Biochemist: The binder covers a surface of helices and loops, dotted with acidic and aromatic side chains, on a TerD domain-containing protein from the FCB group.

Target: MINLQKGQRIEIGLSKVGVGLGWDPNESTGFDFDLDASAFMLGSNKKLPQDEFFVFYNNQKSPDGAVESSGDDLTGGNSDGGDDETLTVDLTKVDPRIEEIIFTVTIHEAIARKQNFGQVHNSYIRIYNAVTNEDIARYDLDEDFSIETAVEFGRLYKRGSEWKFEAMGIGYKGGLQYFVDKYAY

Starting minibinder: SRLRRYYRLFRLIYRNVAEARENGEEERAARQLETLNYFLRQIFGEGAAFSFDELRRLADDRDAFRRAYRQ

Structural biologist: Every structure and binding outcome we discuss is computed, not measured.

Biochemist: We begin with R5K/Y38D. Binder R5 forms a salt bridge with target D181, and Y38 rests against target H108 and E109. Does this variant bind more tightly than the start?

Structural biologist: Yes, it is predicted to, and it becomes the current lead. K5 hydrogen-bonds to the target backbone at D181 and A184, D38 at E109, and binder Q42 at L176 and Q177. These bonds may outweigh the like charges near both new residues.

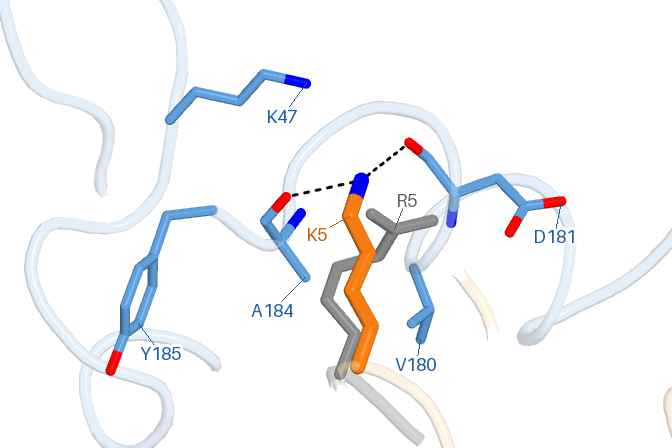
R5K beside target K47, D181 and A184, with the old side chain gray, the new orange and target residues blue. Here and below, any dashes link polar atoms that lie close in one sampled model; a bond that most other predictions lack is treated as absent in the text.

Biochemist: Binder R8 pairs with target D51, N16 bonds to target N58's backbone, and E34 grazes target H108. Is binding preserved in R8N/N16Q/E34D?

Structural biologist: No, predicted binding is reduced. N8 hardly reaches D51, and binder R31 loses its salt bridges to target D34 and D36, so weaker charge pairing is the likely cause.

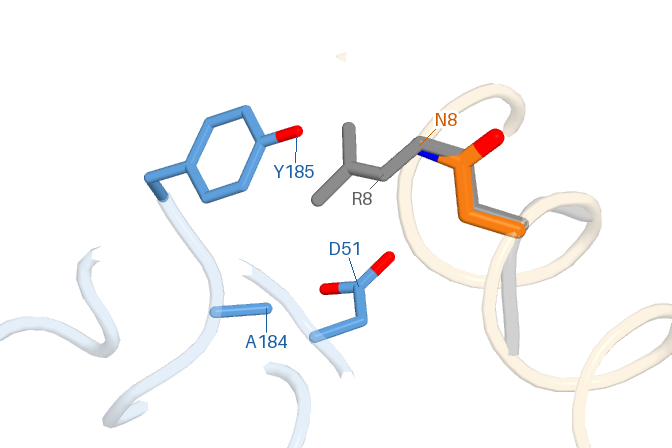
R8N with target D51 and Y185.

Biochemist: Take R2E/N16A/R28N. R2 pairs with target D181, N16 has that backbone bond, and R28 brushes target Y57 and Q60. Does binding drop?

Structural biologist: Yes, sharply in the prediction, with no reliable placement of the binder. Glutamate may repel D181, though the other mutations could contribute.

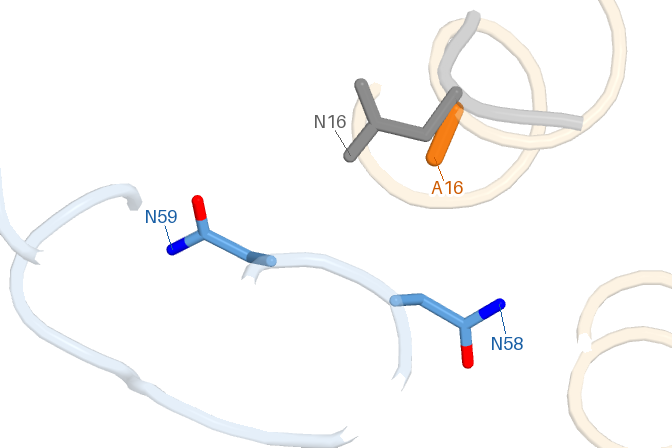
N16A with target N58 and N59.

Biochemist: Binder L12, in the first helix, leans on target D51. Does L12F bind more tightly than the current lead?

Structural biologist: No, it is modelled as far weaker, without a trustworthy pose. Perhaps this interface cannot accommodate the ring.

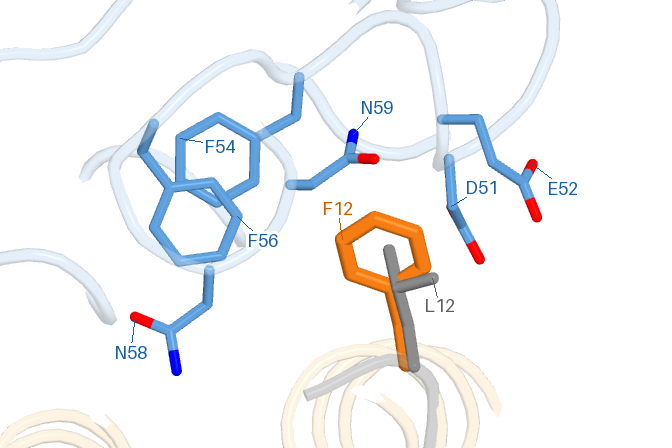
L12F laid onto the earlier pose, near target D51 and F56.

Biochemist: L12F/T35I also replaces a second-helix threonine touching target N58. Is binding preserved?

Structural biologist: No, expected binding is greatly reduced. The complex is again uncertain, so isoleucine evidently does not rescue the phenylalanine.

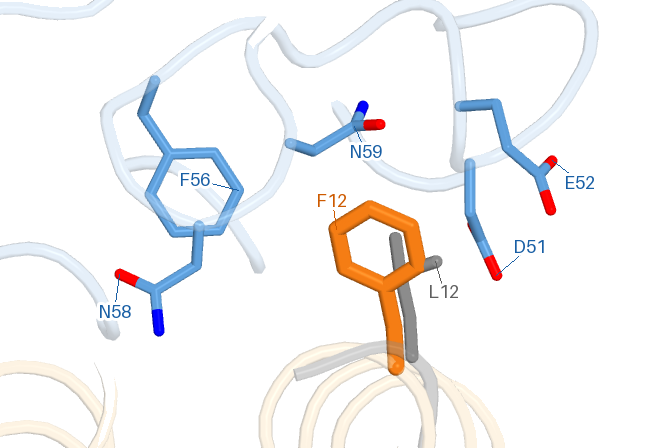
L12F on the earlier pose, near target F56 and N58.

Biochemist: Consider R2E/Y6F/R41E. The arginines pair with target D181 and E109, while Y6 hydrogen-bonds to target Q177 and D181. Does binding drop?

Structural biologist: Yes, predicted binding falls steeply, and no clear pose emerges. Reversing both charges and removing the hydroxyl probably suits this acidic surface poorly.

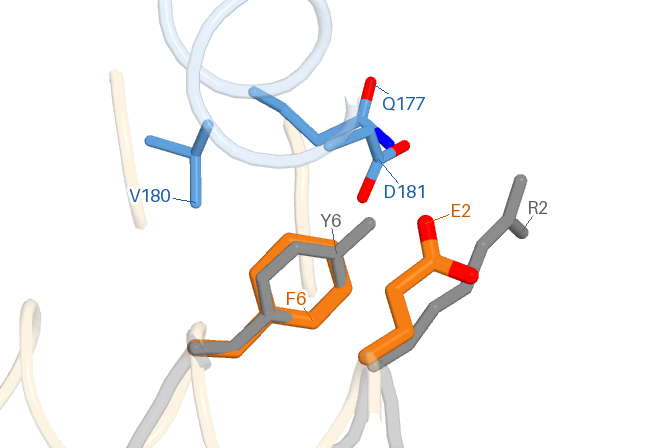
Y6F/R2E on the earlier pose, with target Q177 and D181.

Biochemist: R8I/R28N/E46K changes residues touching target D51, Y57 and I111, respectively. Does it bind more tightly?

Structural biologist: No, far less tightly by prediction, with its position unresolved. Losing binder R8's salt bridge is one plausible cause.

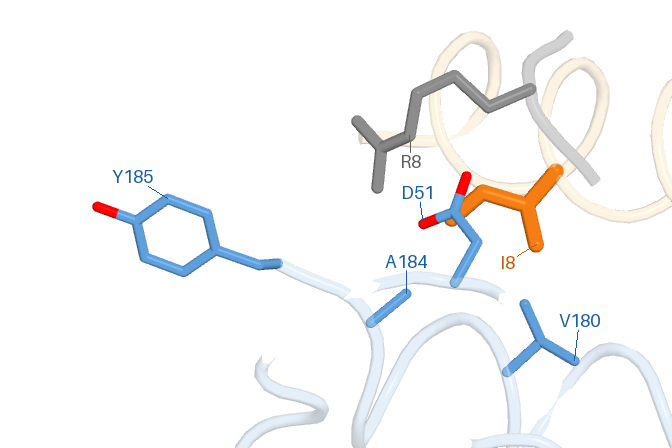
R8I with target D51 and Y185.

Biochemist: Binder Q42, in the second helix, bonds to the backbone of target L176 and Q177. Is binding preserved in Q42T?

Structural biologist: No, computed binding is reduced, and the pose is doubtful. Threonine may be too short to reach that backbone.

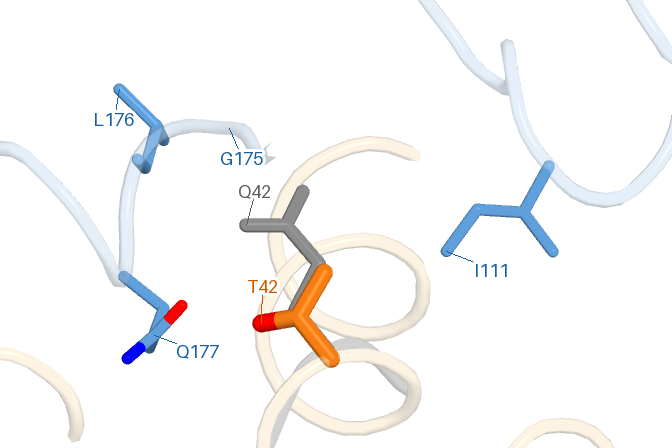
Q42T with target G175, L176 and Q177.

Biochemist: This round is L9I/V17I/Q42E. L9 touches target F54 and V180, V17 skims target N58, and Q42 makes those backbone bonds. Does binding drop?

Structural biologist: No, predicted binding climbs greatly, making this the current lead. I9 adds contact with target D51, I17 stays peripheral, and E42 keeps the backbone bonds. A carboxylate should suit the exposed amide groups where a target helix begins, although no mutation is isolated here.

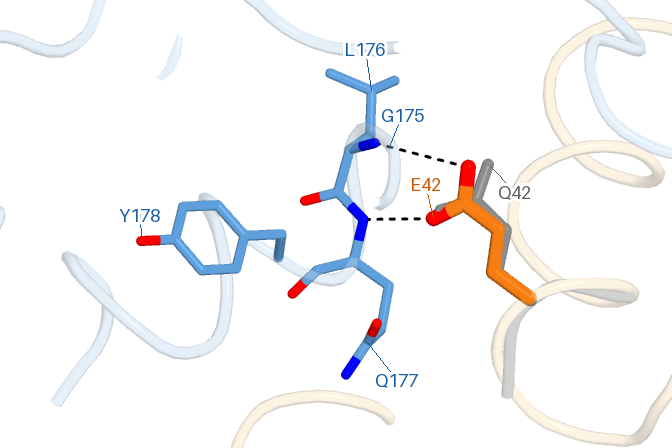
Q42E with target G175 through Y178.

Biochemist: R2Y/N16H/E42T replaces the partners of target D181, N58 and that helix start. Does it bind more tightly?

Structural biologist: No, modelled binding is much weaker, with no dependable pose. Losing the salt bridge and shortening binder position 42 could both hurt.

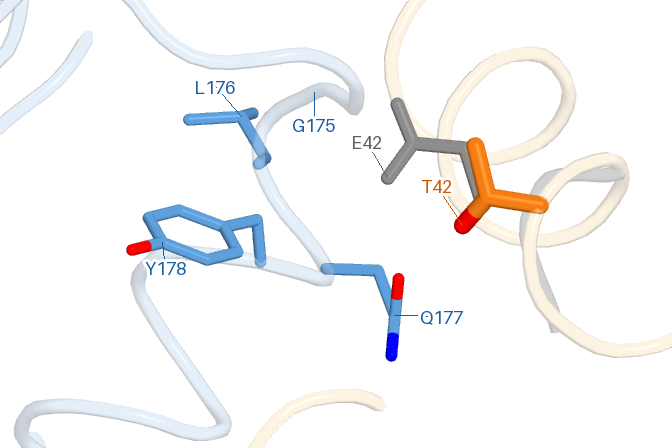
E42T on the earlier pose, with target L176 and Q177.

Biochemist: Binder R31 bridges target D34 and D36, binder E34 grazes target H108 and E109, and E42 holds the helix start. Is binding preserved in R31V/E34K/E42V?

Structural biologist: No, a large loss is predicted. Binder K34 pairs with target D34, but apparently cannot make up for R31's salt bridges and E42's hydrogen bonds, which valine side chains cannot form.

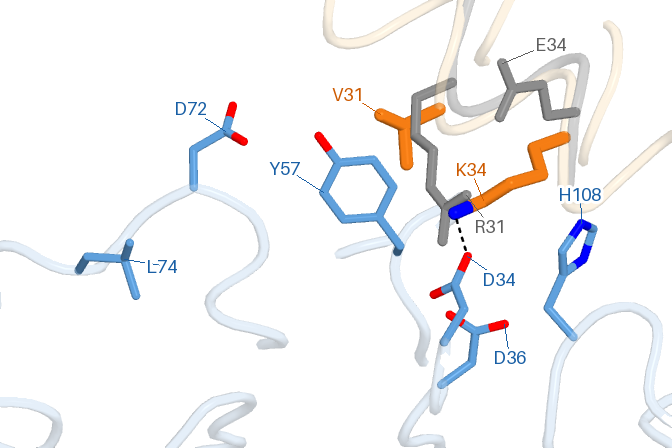
R31V/E34K with target D34, D36 and H108.

Biochemist: Judge L12R/R41Y/E42Q. L12 contacts target D51 and E52, R41 pairs with target E109, and E42 has its backbone bonds. Does binding drop?

Structural biologist: Yes, computed binding plunges. Without a credible pose, contacts cannot tell us which mutation is responsible.

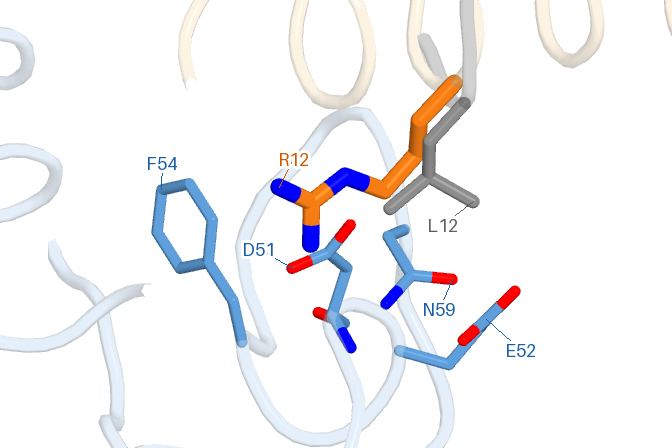
L12R on the earlier pose, with target D51 and E52.

Biochemist: In R2Q/I17K/R28Q, the old residues pair with target D181, brush N58 and hydrogen-bond to Q60, respectively. Is binding tighter?

Structural biologist: No, it is predicted to be far weaker, with no settled placement. Removing two arginines may cost attraction to the acidic target.

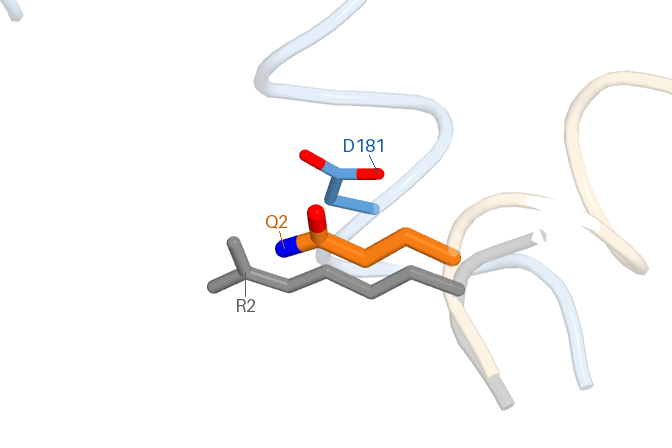
R2Q with target D181.

Biochemist: R31N/E46D changes the arginine bridging target D34 and D36, and a loop residue skimming target I111. Is binding preserved?

Structural biologist: No, expected binding is reduced. N31 hydrogen-bonds to target Y57, probably a poor exchange for the salt bridges, while D46 remains marginal.

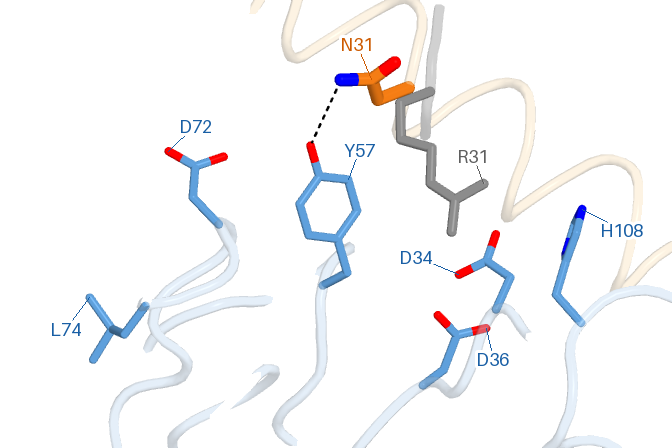
R31N with target D34, D36 and Y57.

Biochemist: L12Q replaces the leucine lying against target D51 and E52. Does binding drop?

Structural biologist: Yes, steeply in the prediction, leaving the pose uncertain. Glutamine may be too polar for this spot, though the earlier L12F result suggests that fit also matters.

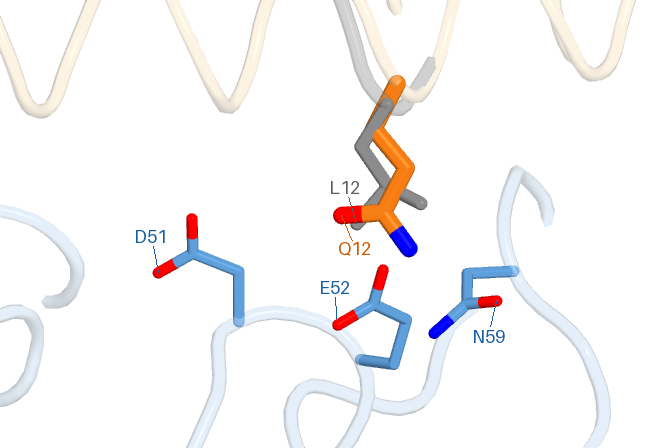
L12Q on the earlier pose, with target D51, E52 and N59.

Biochemist: Binder Q32 contacts and hydrogen-bonds to target Y57 and N58, while A20 and L33 have no consistent partner. Does A20S/Q32G/L33I bind more tightly?

Structural biologist: Yes, modelled binding is tighter, and this becomes the current lead. G32 only brushes N58, and S20 and I33 still lack partners. Binder N16 now rests on N58, and binder E34 bonds to target H108. Removing a side chain may let the helices resettle, but the contacts give no clear explanation.

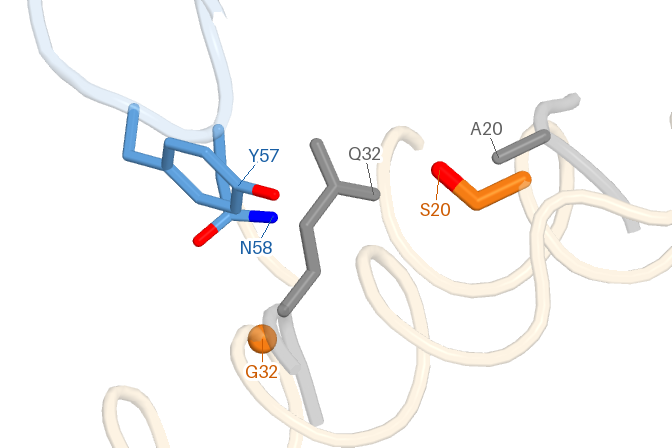
Q32G/A20S with target Y57 and N58.

Biochemist: Binder I9 touches target D51 and V180, while G32 and E46 graze target N58 and I111. Is binding preserved in I9T/G32A/E46A?

Structural biologist: No, predicted binding is greatly reduced, with no convincing pose. Threonine may weaken nonpolar packing, or alanine may crowd binder position 32.

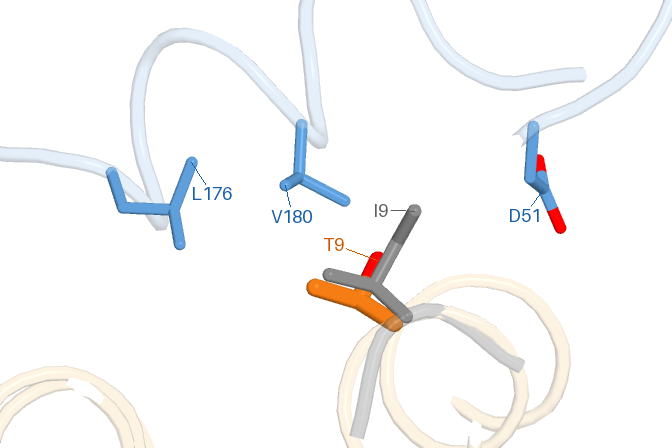
I9T on the earlier pose, with target D51 and V180.

Biochemist: This round puts L12F on the current lead, where L12 touches target D51 and E52. Does binding drop?

Structural biologist: No, computed binding climbs, and the mutation is kept. F12 retains those contacts and adds target F56 and N59, while binder R28 gains hydrogen bonds to target Y57 and N58. The same mutation fares badly on the earlier lead, so the intervening changes, perhaps Q32G, seem to let the ring fit.

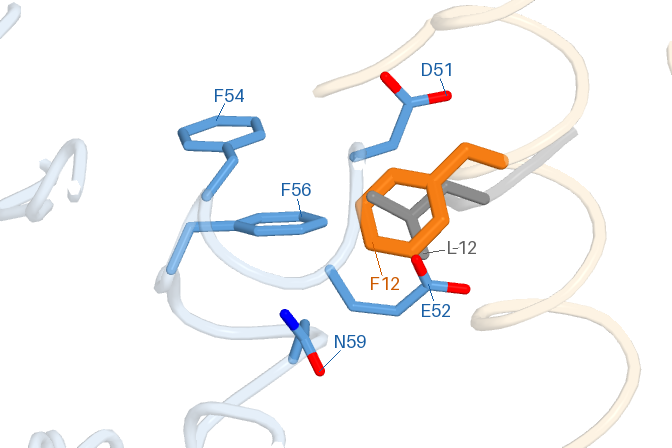
L12F with target D51, E52, F56 and N59.

Biochemist: Which design is best overall?

Structural biologist: The one carrying R5K/L9I/L12F/V17I/A20S/Q32G/L33I/Y38D/Q42E. It is predicted to bind far better than the start, with a confidently modelled interface.

Final design: SRLRKYYRIFRFIYRNIAESRENGEEERAARGIETLNDFLREIFGEGAAFSFDELRRLADDRDAFRRAYRQ

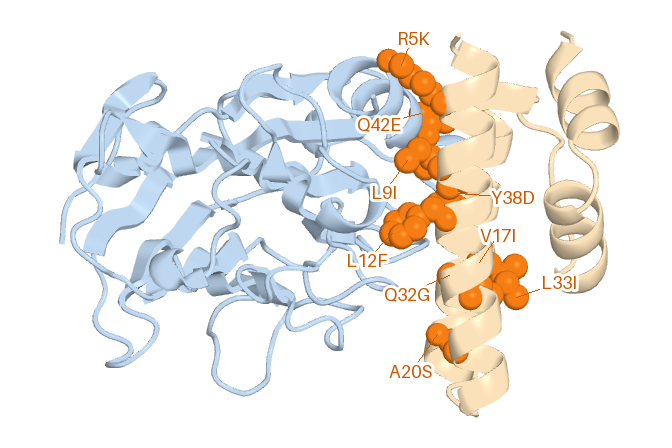
The final complex, with the target pale blue, the binder pale orange and the changed side chains as orange spheres.

Biochemist: What does this target want from a binder?

Structural biologist: The predictions favor arginines at binder positions 2, 8 and 31, facing target D181, D51 and the D34 and D36 pair. They favor glutamate at 42, reaching the backbone of target G175 through Q177, with K5 and D38 making further backbone bonds. Binder Y6, I9 and F39 supply aromatic and aliphatic packing around target V180. Position 12 prefers a hydrophobic side chain, with phenylalanine favored only in the later background that includes G32.

Most of these preferences are inferred from combined mutations. With that caution, the predictions argue against removing or reversing those positive charges, placing polar residues at 12, or shortening 42 to threonine or valine.